# Fitting a helical minibinder to janus-B

On the surface of the sex-regulated protein janus-B from *Drosophila melanogaster*, a short helix bearing aliphatic side chains lies beside a loop that displays a phenylalanine and a tyrosine. Charged residues border both. A 67-residue minibinder covered this patch with its first and third helices. The structures described here were computed rather than measured, so every effect on binding is a prediction.

Target sequence: MKMFKSLRLLPHIVSPFQKCYSTDLISLVGVPRVKITKGQNRYLLVNIHTHGFTKYGRVIVRGADVDNHLAVFDSILEELEPEGICAKILGGGRILNEAENKKIKIYGTSRTFGGADHTRTRNILQAWTTYKDFKITVKQ

Starting binder sequence: QSFIERILDRLEELLQGPNGLERAYEWLKAKKARNRARLRANPPEARAVDHMLEVLRQRIEAARAAQ

Computed backbone of the complex, before any changes:
């Protein structure tokens, strides 16, 4: 049985061999909490979950130097579909990652997806190994 | 943050270290034992914990077979 993918791929053809384990909570911990680029990012705050346990998820941060937040969303789906992981967008904004100065500024909103809780984004970034010693600020 | 989501955070830490699969499995077994009354009262949480234990057990077996 194939692992269930994002909503865009439901209902997926299932093989008989996937039936017992199509919903794998452990797969969520394999998704990196943070992926952002150096410099200016449009970002989304995203809850990810599996098909069989939709009420238990993890929150991840995804940013890129792109023209709109929908491009960030498309990249997230491409990342998650092979794992059968579903995403719910919690809002967006912008991240300025001055990596050379160990500073991050989180601000703004997404017209398409609404505003994210930037304090939650800051806490996630601050816990991430790459950014744990950065100065991370939120501008409302 | 739910009980299960806190478990996932801890499993993430454990899985990154040496013997991560076995350490995660043993920790979650102990967590289940310490929370028996809670899990009896909350079947969805119990199913999620049991599912995670079974996945970890299977991954440990697969890793040993690959050696």
């Amino acid at each position: 049985m194939k692992m269930f993918k994002s909503l865009r791929l439901l209902p997926h053809i299932v093989s008989p061999f996937q039936k017992c384990y199509s919903t794998d909570l452990i797969s969520l911990v394999g998704v990196p909490r943070v992926k952002i680029t150096k410099g200016q990012n449009r970002y989304l705050l995203v809850n990810i979950h599996t098909h069989g346990f939709t009420k238990y998820g993890r929150v991840i941060v995804r940013g890129a130097d792109v023209d709109n937040h929908l491009a960030v969303f498309d990249s997230i789906l491409e990342e998650l579909e092979p794992e059968g992981i579903c995403a719910k967008i919690l809002g967006g904004g912008r991240i300025l990652n001055e990596a050379e100065n160990k500073k991050i500024k989180i601000y703004g909103t997404s017209r398409t997806f609404g505003g994210a809780d930037h304090t939650r984004t800051r806490n996630i970034l601050q816990a991430w190994t790459t950014y744990k010693d950065f100065k991370i600020t939120v501008k409302q | 943050q739910s009980f299960i989501e806190r478990i996932l955070d801890r499993l993430e830490e454990l899985l990154q270290g040496p013997n991560g699969l076995e350490r995660a499995y043993e920790w979650l077994k102990a967590k289940k034992a310490r929370n028996r009354a809670r899990l009896r009262a909350n079947p969805p949480e119990a199913r999620a914990v049991d599912h995670m234990l079974e996945v970890l057990r299977q991954r440990i077996e697969a890793a040993r077979a690959a050696q």

In binder helix 1, Ile4 and Glu5 lay against target Tyr56, Leu8 met target Leu25 and Val29, and Asp9 and Glu12 formed salt bridges with target Arg33 and Arg58. In helix 3, Ala48 and His51 touched the target's aromatic loop, Met52 and Val55 covered target Ile26, and Arg59 paired with target Asp24.

In each round, a script changed the baseline, meaning the best design up to that point.

## Round 1: E5L/H51L

With E5L/H51L, the design was expected to bind about as well as the start, which remained the baseline. Binder Glu5 and His51 had hydrogen-bonded to the backbone of target Gly57 and Thr23, respectively. Leucine side chains cannot make such bonds, although these two still touched target Tyr56 and Phe53. The bonds therefore appeared dispensable, unless opposing effects cancelled.

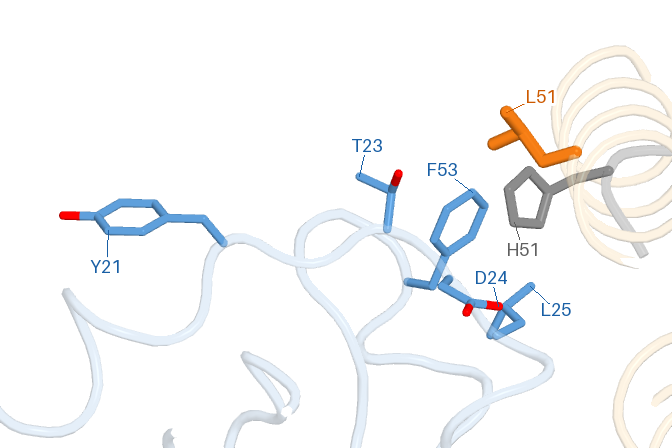
H51L near target Tyr21, Thr23, Asp24, Leu25 and Phe53, with the old side chain gray, the new one orange and target residues blue. Each close-up shows one of several predicted models, with close polar atoms joined by dashes; the text goes by what most predictions agree on, which may be fewer bonds.

## Round 2: I4V

I4V, in helix 1, was expected to give a stronger binder and was carried forward. Valine, one carbon smaller, rested on target Tyr56 as isoleucine had, and binder Ser2 now reached the same ring. The helix may have settled differently against the loop, but the contacts offered little further explanation.

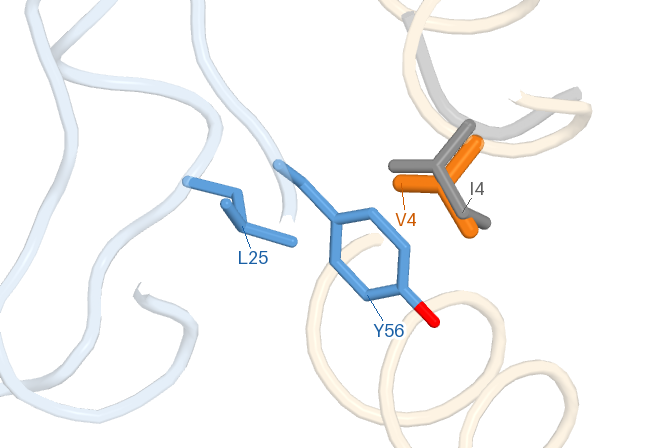
I4V beside target Leu25 and Tyr56.

## Round 3: L8F

A stronger binder was predicted for L8F, and this design became the baseline. Binder Leu8 had touched target Leu25 and Val29 and made a backbone hydrogen bond to Arg58. Phenylalanine lay against all three and extended to target Leu28, Tyr56 and Gly57, plausibly helping because its broad ring spanned helix and loop. Binder Glu5 traded its hydrogen bond for a salt bridge with target Arg120, and binder Glu45 gained a backbone hydrogen bond to target Tyr56.

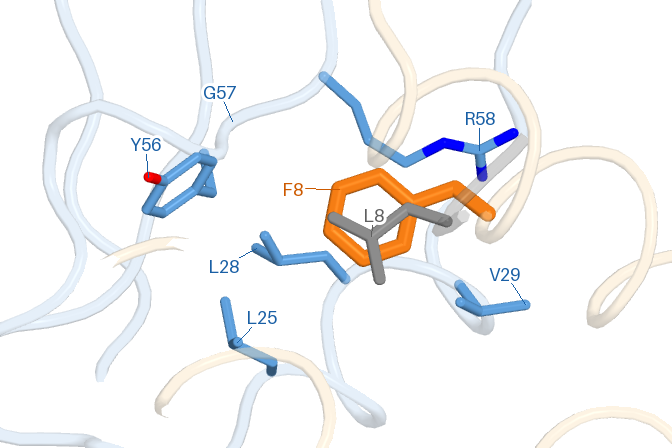
L8F among target Leu25, Leu28, Val29, Tyr56, Gly57 and Arg58.

## Round 4: P44F

The helix 3 variant P44F was expected to be a much weaker binder and was dropped. Proline had only grazed target Tyr56. The new ring made fuller contact, but binder Phe8 lost target Tyr56 and Gly57, and binder Glu45 lost its backbone bond. Bulk at position 44 seemed to disturb the neighboring contacts with the loop.

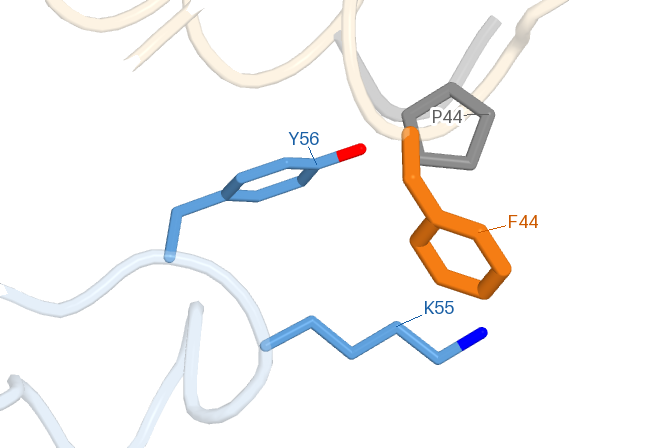
P44F beside target Lys55 and Tyr56.

## Round 5: H51Q

H51Q left predicted binding essentially unchanged, and the baseline stood. Glutamine hydrogen-bonded to the backbone of target Leu25 instead of Thr23 and gave up histidine's contact with target Phe53. This stretch of backbone apparently offered a polar side chain more than one acceptable partner.

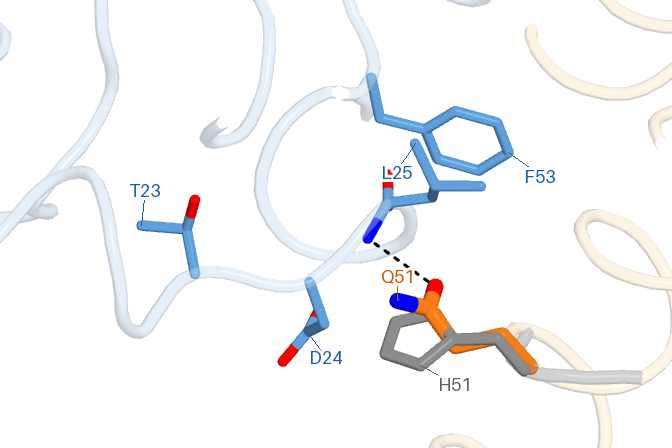
H51Q with target Thr23, Asp24, Leu25 and Phe53.

## Round 6: L11V/L15M/E45Y

Together, L11V/L15M/E45Y were expected to make a far weaker binder, and none was kept. In the baseline, binder Leu11 had touched target Val29, binder Leu15 had skirted target Ile26 and Val29, and binder Glu45 had made its backbone bond to target Tyr56. The variant could not be placed reliably on the target, so its contacts were unknown and no single change could be blamed.

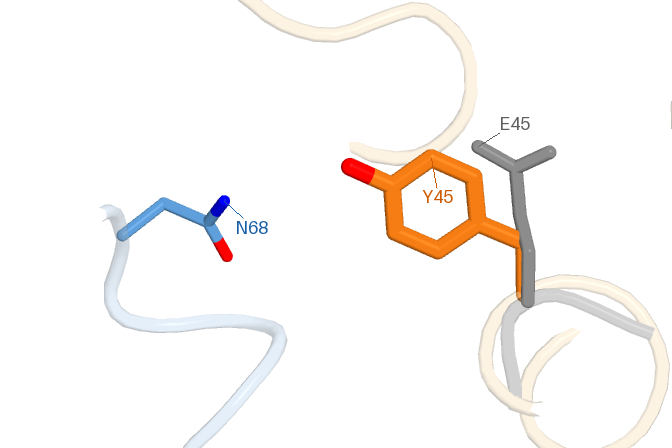
E45Y with target Asn68, the old binder superimposed on the new pose.

## Round 7: P44D/H51N

The design carrying P44D/H51N was expected to be a stronger binder and replaced the baseline. Where proline had hardly reached the loop, binder Asp44 lay against target Lys55 and Tyr56, its carboxylate pairing with the lysine. Binder Asn51 kept the bond to the backbone of target Thr23 and added one to Leu25, while binder Arg47 came onto target Phe53. Both short polar side chains suited their surroundings, but their contributions could not be separated.

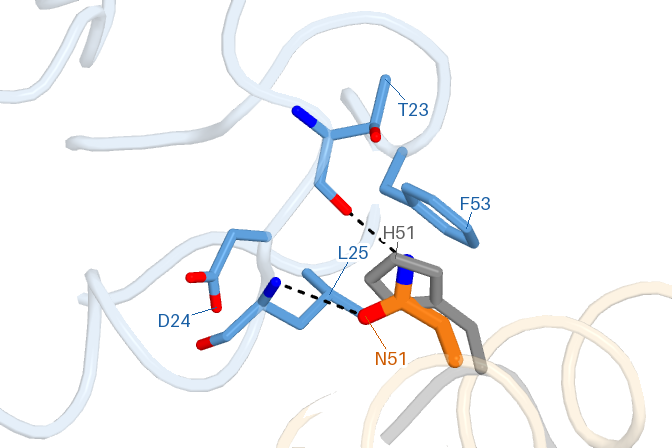
H51N with target Thr23, Asp24, Leu25 and Phe53.

## Round 8: V4I

Restoring isoleucine with V4I was expected to make the binder neither stronger nor weaker, so valine stayed. Either residue touched target Tyr56. Elsewhere, binder Arg59 gained a hydrogen bond to target Ser27, and binder Asn51 lost its bond to target Thr23. Valine's earlier advantage seemed to depend on the surrounding sequence.

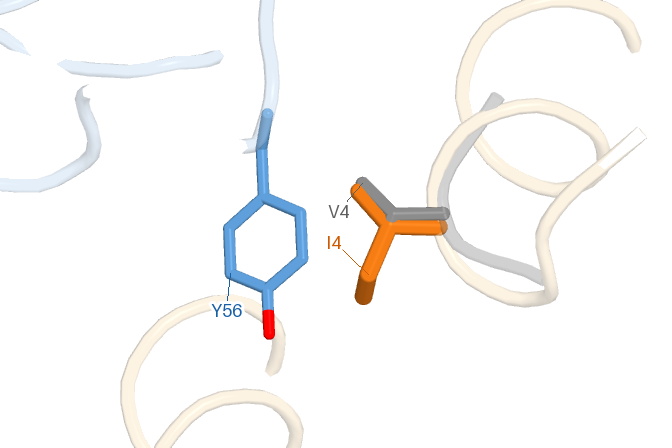
V4I against target Tyr56.

## Round 9: V4I/K29Q/V55G

A slightly stronger binder was expected from V4I/K29Q/V55G, and all three changes entered the baseline. Binder position 4 still met target Tyr56, and position 29, in helix 2, had no persistent target contact before or after. Binder Val55 had rested on target Asp24 and Ile26, which glycine scarcely reached. Since V4I alone had been neutral, the other changes probably contributed, but the contacts did not explain the gain.

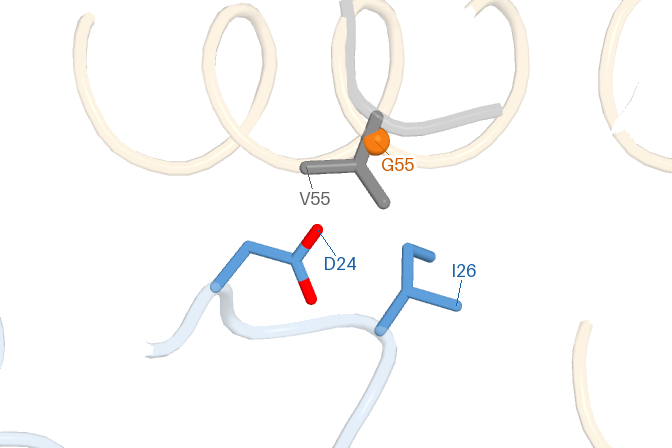
V55G opposite target Asp24 and Ile26.

## Round 10: N51Q

N51Q produced no appreciable shift in expected binding and was not adopted. The longer amide preserved the hydrogen bond to the backbone of target Leu25 and the contact with Asp24, while leaving Phe53. Either amide length appeared to serve.

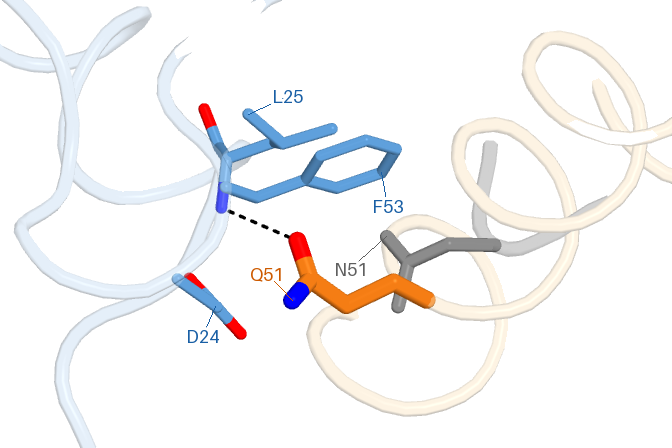
N51Q near target Asp24, Leu25 and Phe53.

## Round 11: D44S

The D44S variant was expected to be a comparable binder, and aspartate was retained. Serine gave up the salt bridge with target Lys55 and hydrogen-bonded to target Tyr56, while binder Glu12 gained a salt bridge with target Arg33. A negative charge at position 44 thus seemed replaceable by another small polar group.

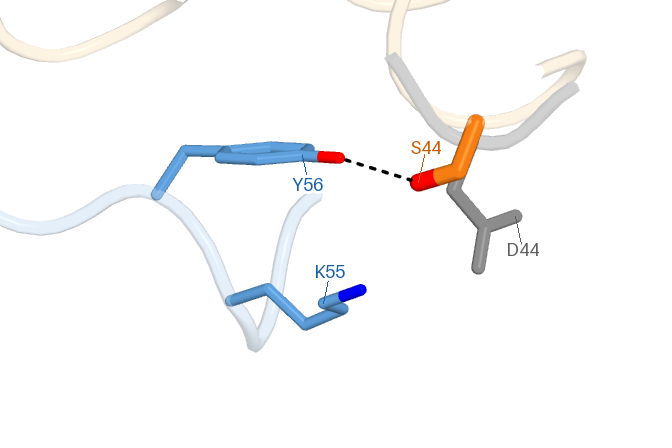
D44S beside target Lys55 and Tyr56.

## Round 12: F8M

F8M was expected to yield a slightly weaker binder, so phenylalanine remained. Methionine reached the same target residues, Leu25, Val29, Tyr56 and Arg58, although binder Asp44 no longer sat closely against the loop. A flexible nonpolar chain may have filled this space a little less well than a rigid ring.

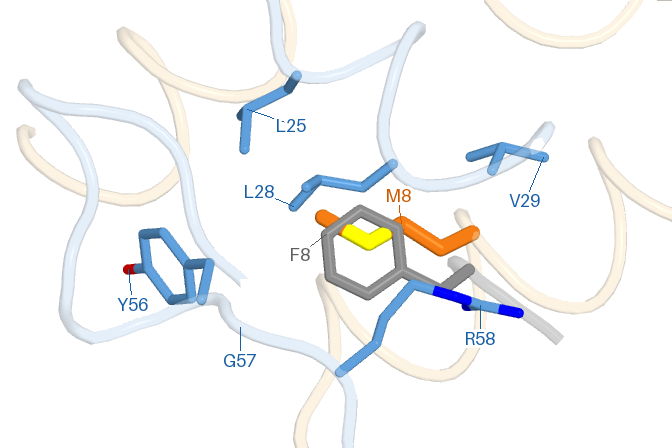
F8M among target Leu25, Leu28, Val29, Tyr56, Gly57 and Arg58.

## Round 13: L15V/D44Y/R47Q

The prediction for L15V/D44Y/R47Q was a weaker binder, and the baseline held. Binder position 15 stayed at the fringe of target Val29, and position 47 stayed on target Phe53. Binder Tyr44 spread over target Phe53, Lys55 and Tyr56 and bonded to the backbone of Thr54. However, the salt bridge to target Lys55 disappeared, as did that between binder Asp9 and target Arg33. The result echoed P44F, though the tyrosine's effect was not isolated.

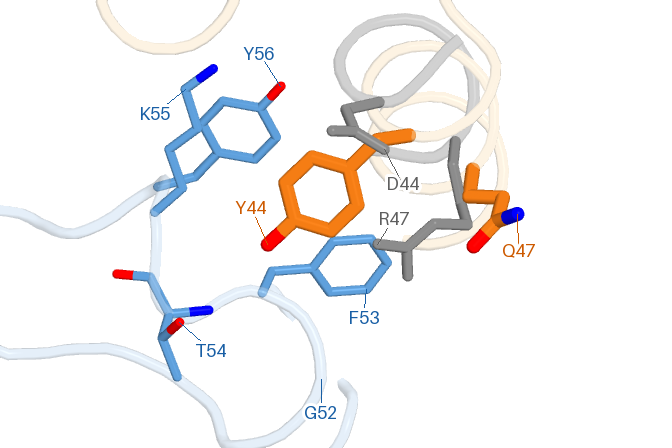
D44Y/R47Q along target Gly52, Phe53, Thr54, Lys55 and Tyr56.

## Round 14: R47A

With R47A, expected binding stayed level, and the change was not kept. Alanine still touched target Phe53, suggesting that this contact needed only the part of the side chain nearest the helix, with little help from arginine's charged tip.

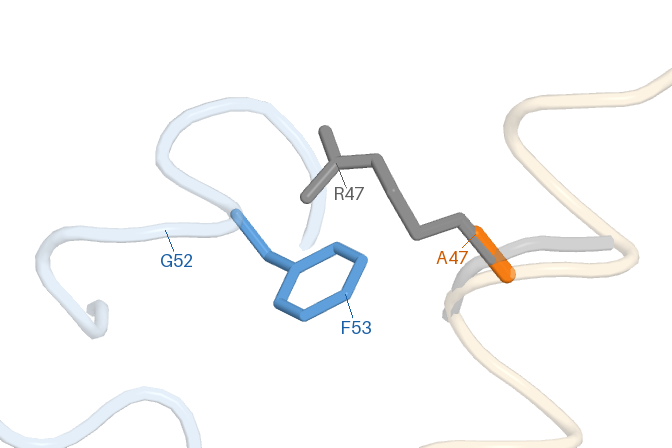
R47A near target Gly52 and Phe53.

## Round 15: L11I

L11I was expected to give a binder of similar strength, leaving the baseline in place. Isoleucine settled against target Ile26 and Val29, which leucine had only brushed. Closer nonpolar contact at this edge of helix 1 brought no evident benefit.

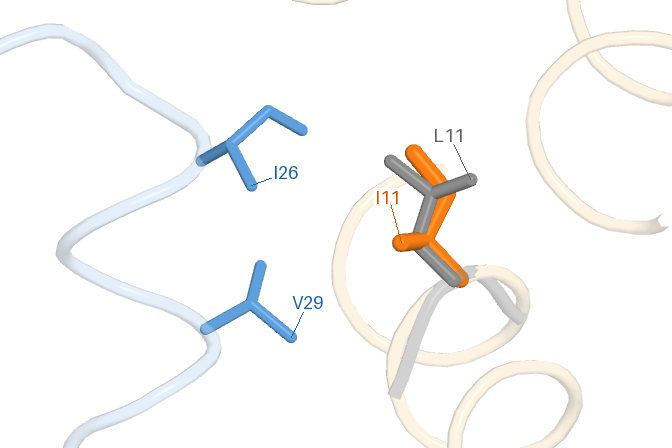
L11I facing target Ile26 and Val29.

## Round 16: D9Y/A48V/L56F

After D9Y/A48V/L56F, the design was expected to be a much weaker binder and was set aside. Binder Tyr9 leaned on target Arg33 but could not reproduce aspartate's salt bridges to Arg33 and Arg58. Binder Val48 added a contact with target Leu25, which binder Phe8 lost, and binder Phe56 touched target Ile26 as leucine had. Lost charge pairing and central crowding were both plausible causes.

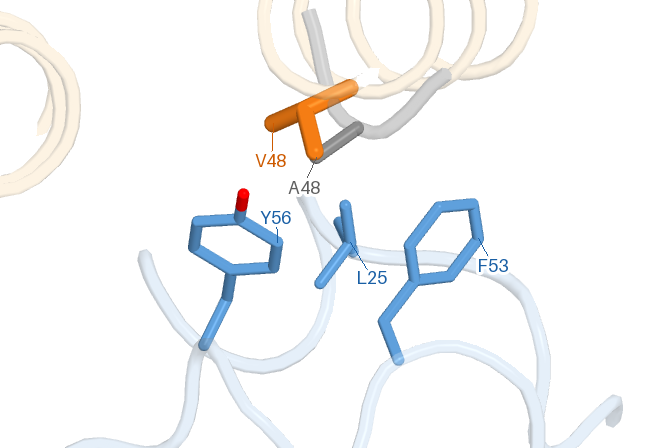
A48V among target Leu25, Phe53 and Tyr56.

## Round 17: I4L/G55H

For I4L/G55H, a far weaker binder was predicted, and neither change survived. Binder Leu4 remained on target Tyr56. Binder His55 filled the space over target Asp24 and Ile26 and bonded to the backbone of Thr23. Meanwhile, binder Phe8 lost target Tyr56, and binder Asp44 lost target Lys55. One or both changes may have shifted the binder away from the loop.

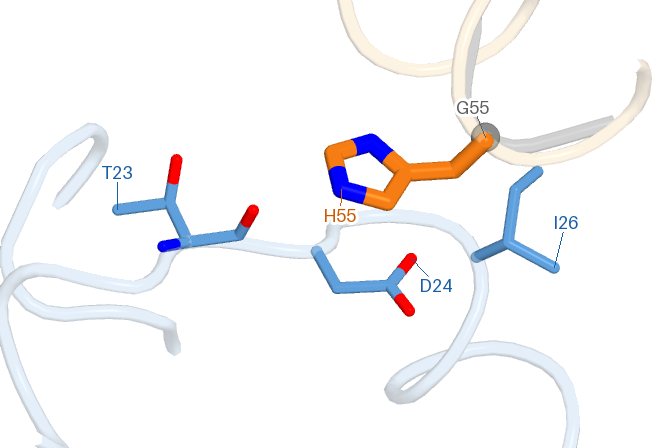
G55H with target Thr23, Asp24 and Ile26.

## Round 18: F8Q

The F8Q design was expected to bind about as strongly as the baseline, which kept phenylalanine. Glutamine lost target Leu25, retained Val29 and Arg58, and hydrogen-bonded to the backbone of Tyr56. That bond, which methionine had not made, may have compensated for the smaller nonpolar surface.

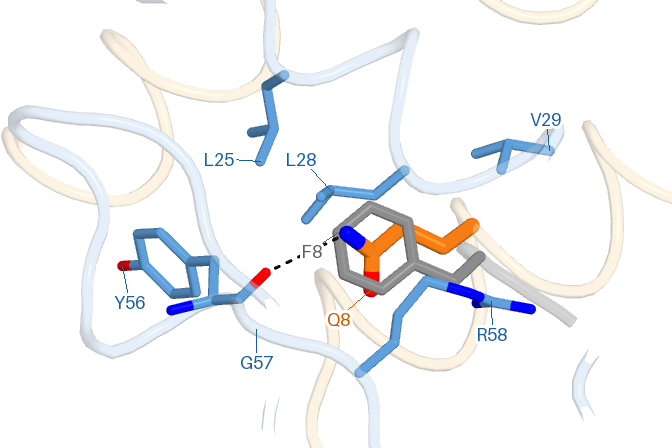
F8Q among target Leu25, Leu28, Val29, Tyr56, Gly57 and Arg58.

## Round 19: R47F

R47F was expected to make a weaker binder and was discarded. Phenylalanine touched target Phe53, as arginine had, but binder Ala48 and Asn51 both lost that ring. Given that alanine had been tolerated, the cost probably came from rigid bulk displacing its neighbors more than from the missing charge.

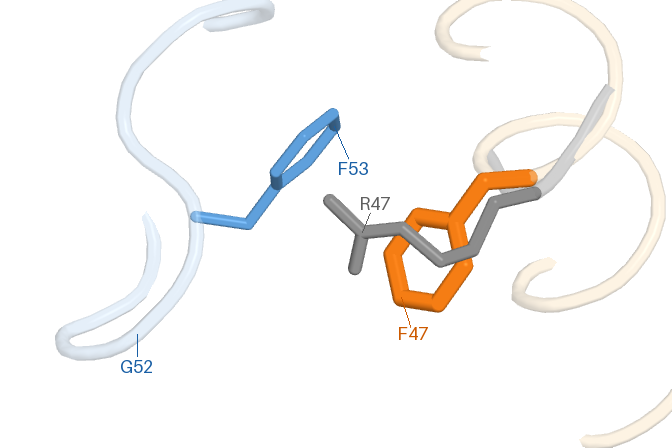
R47F near target Gly52 and Phe53.

## The resulting design

The best design was that of round 9, which differed from the start by L8F/K29Q/P44D/H51N/V55G. It was expected to be a much stronger binder than the starting design, and its interface was modeled with confidence.

Final binder sequence: QSFIERIFDRLEELLQGPNGLERAYEWLQAKKARNRARLRANPDEARAVDNMLEGLRQRIEAARAAQ

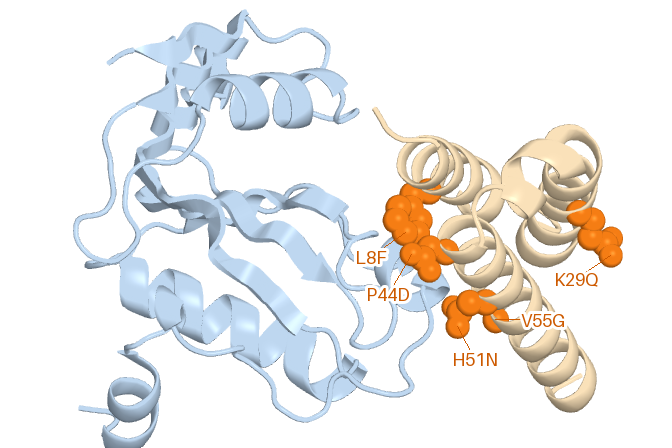
The final complex, with the target pale blue, the binder pale orange and side chains that differ from the start as orange spheres.

## What the target asked of a binder

On binder helix 1, the predictions favored isoleucine or valine at position 4 against target Tyr56, and a side chain at position 8 that linked the target's helix to its loop. Phenylalanine did so by packing, and glutamine did about as well with a hydrogen bond. Acidic residues at 9 and 12 complemented the target's arginines, although neither was changed alone.

On helix 3, the favored designs had a small polar residue, aspartate or serine, at position 44, and arginine or alanine at 47. Position 51 was tolerant, with either amide reaching the target backbone. Binder Ala48 sat against the aromatic loop, Met52 and Leu56 covered target Ile26, and Arg59 paired with target Asp24, though their separate contributions were untested. Glycine sufficed at 55.

The predictions argued against aromatic residues at binder positions 44 and 47 and, less certainly, against losing Asp9 or adding bulk at 48, 55 or 56. Larger side chains often gained contacts of their own while their neighbors lost theirs, so the favored binder was one in which both helices could rest against the target's Phe53–Tyr56 loop together.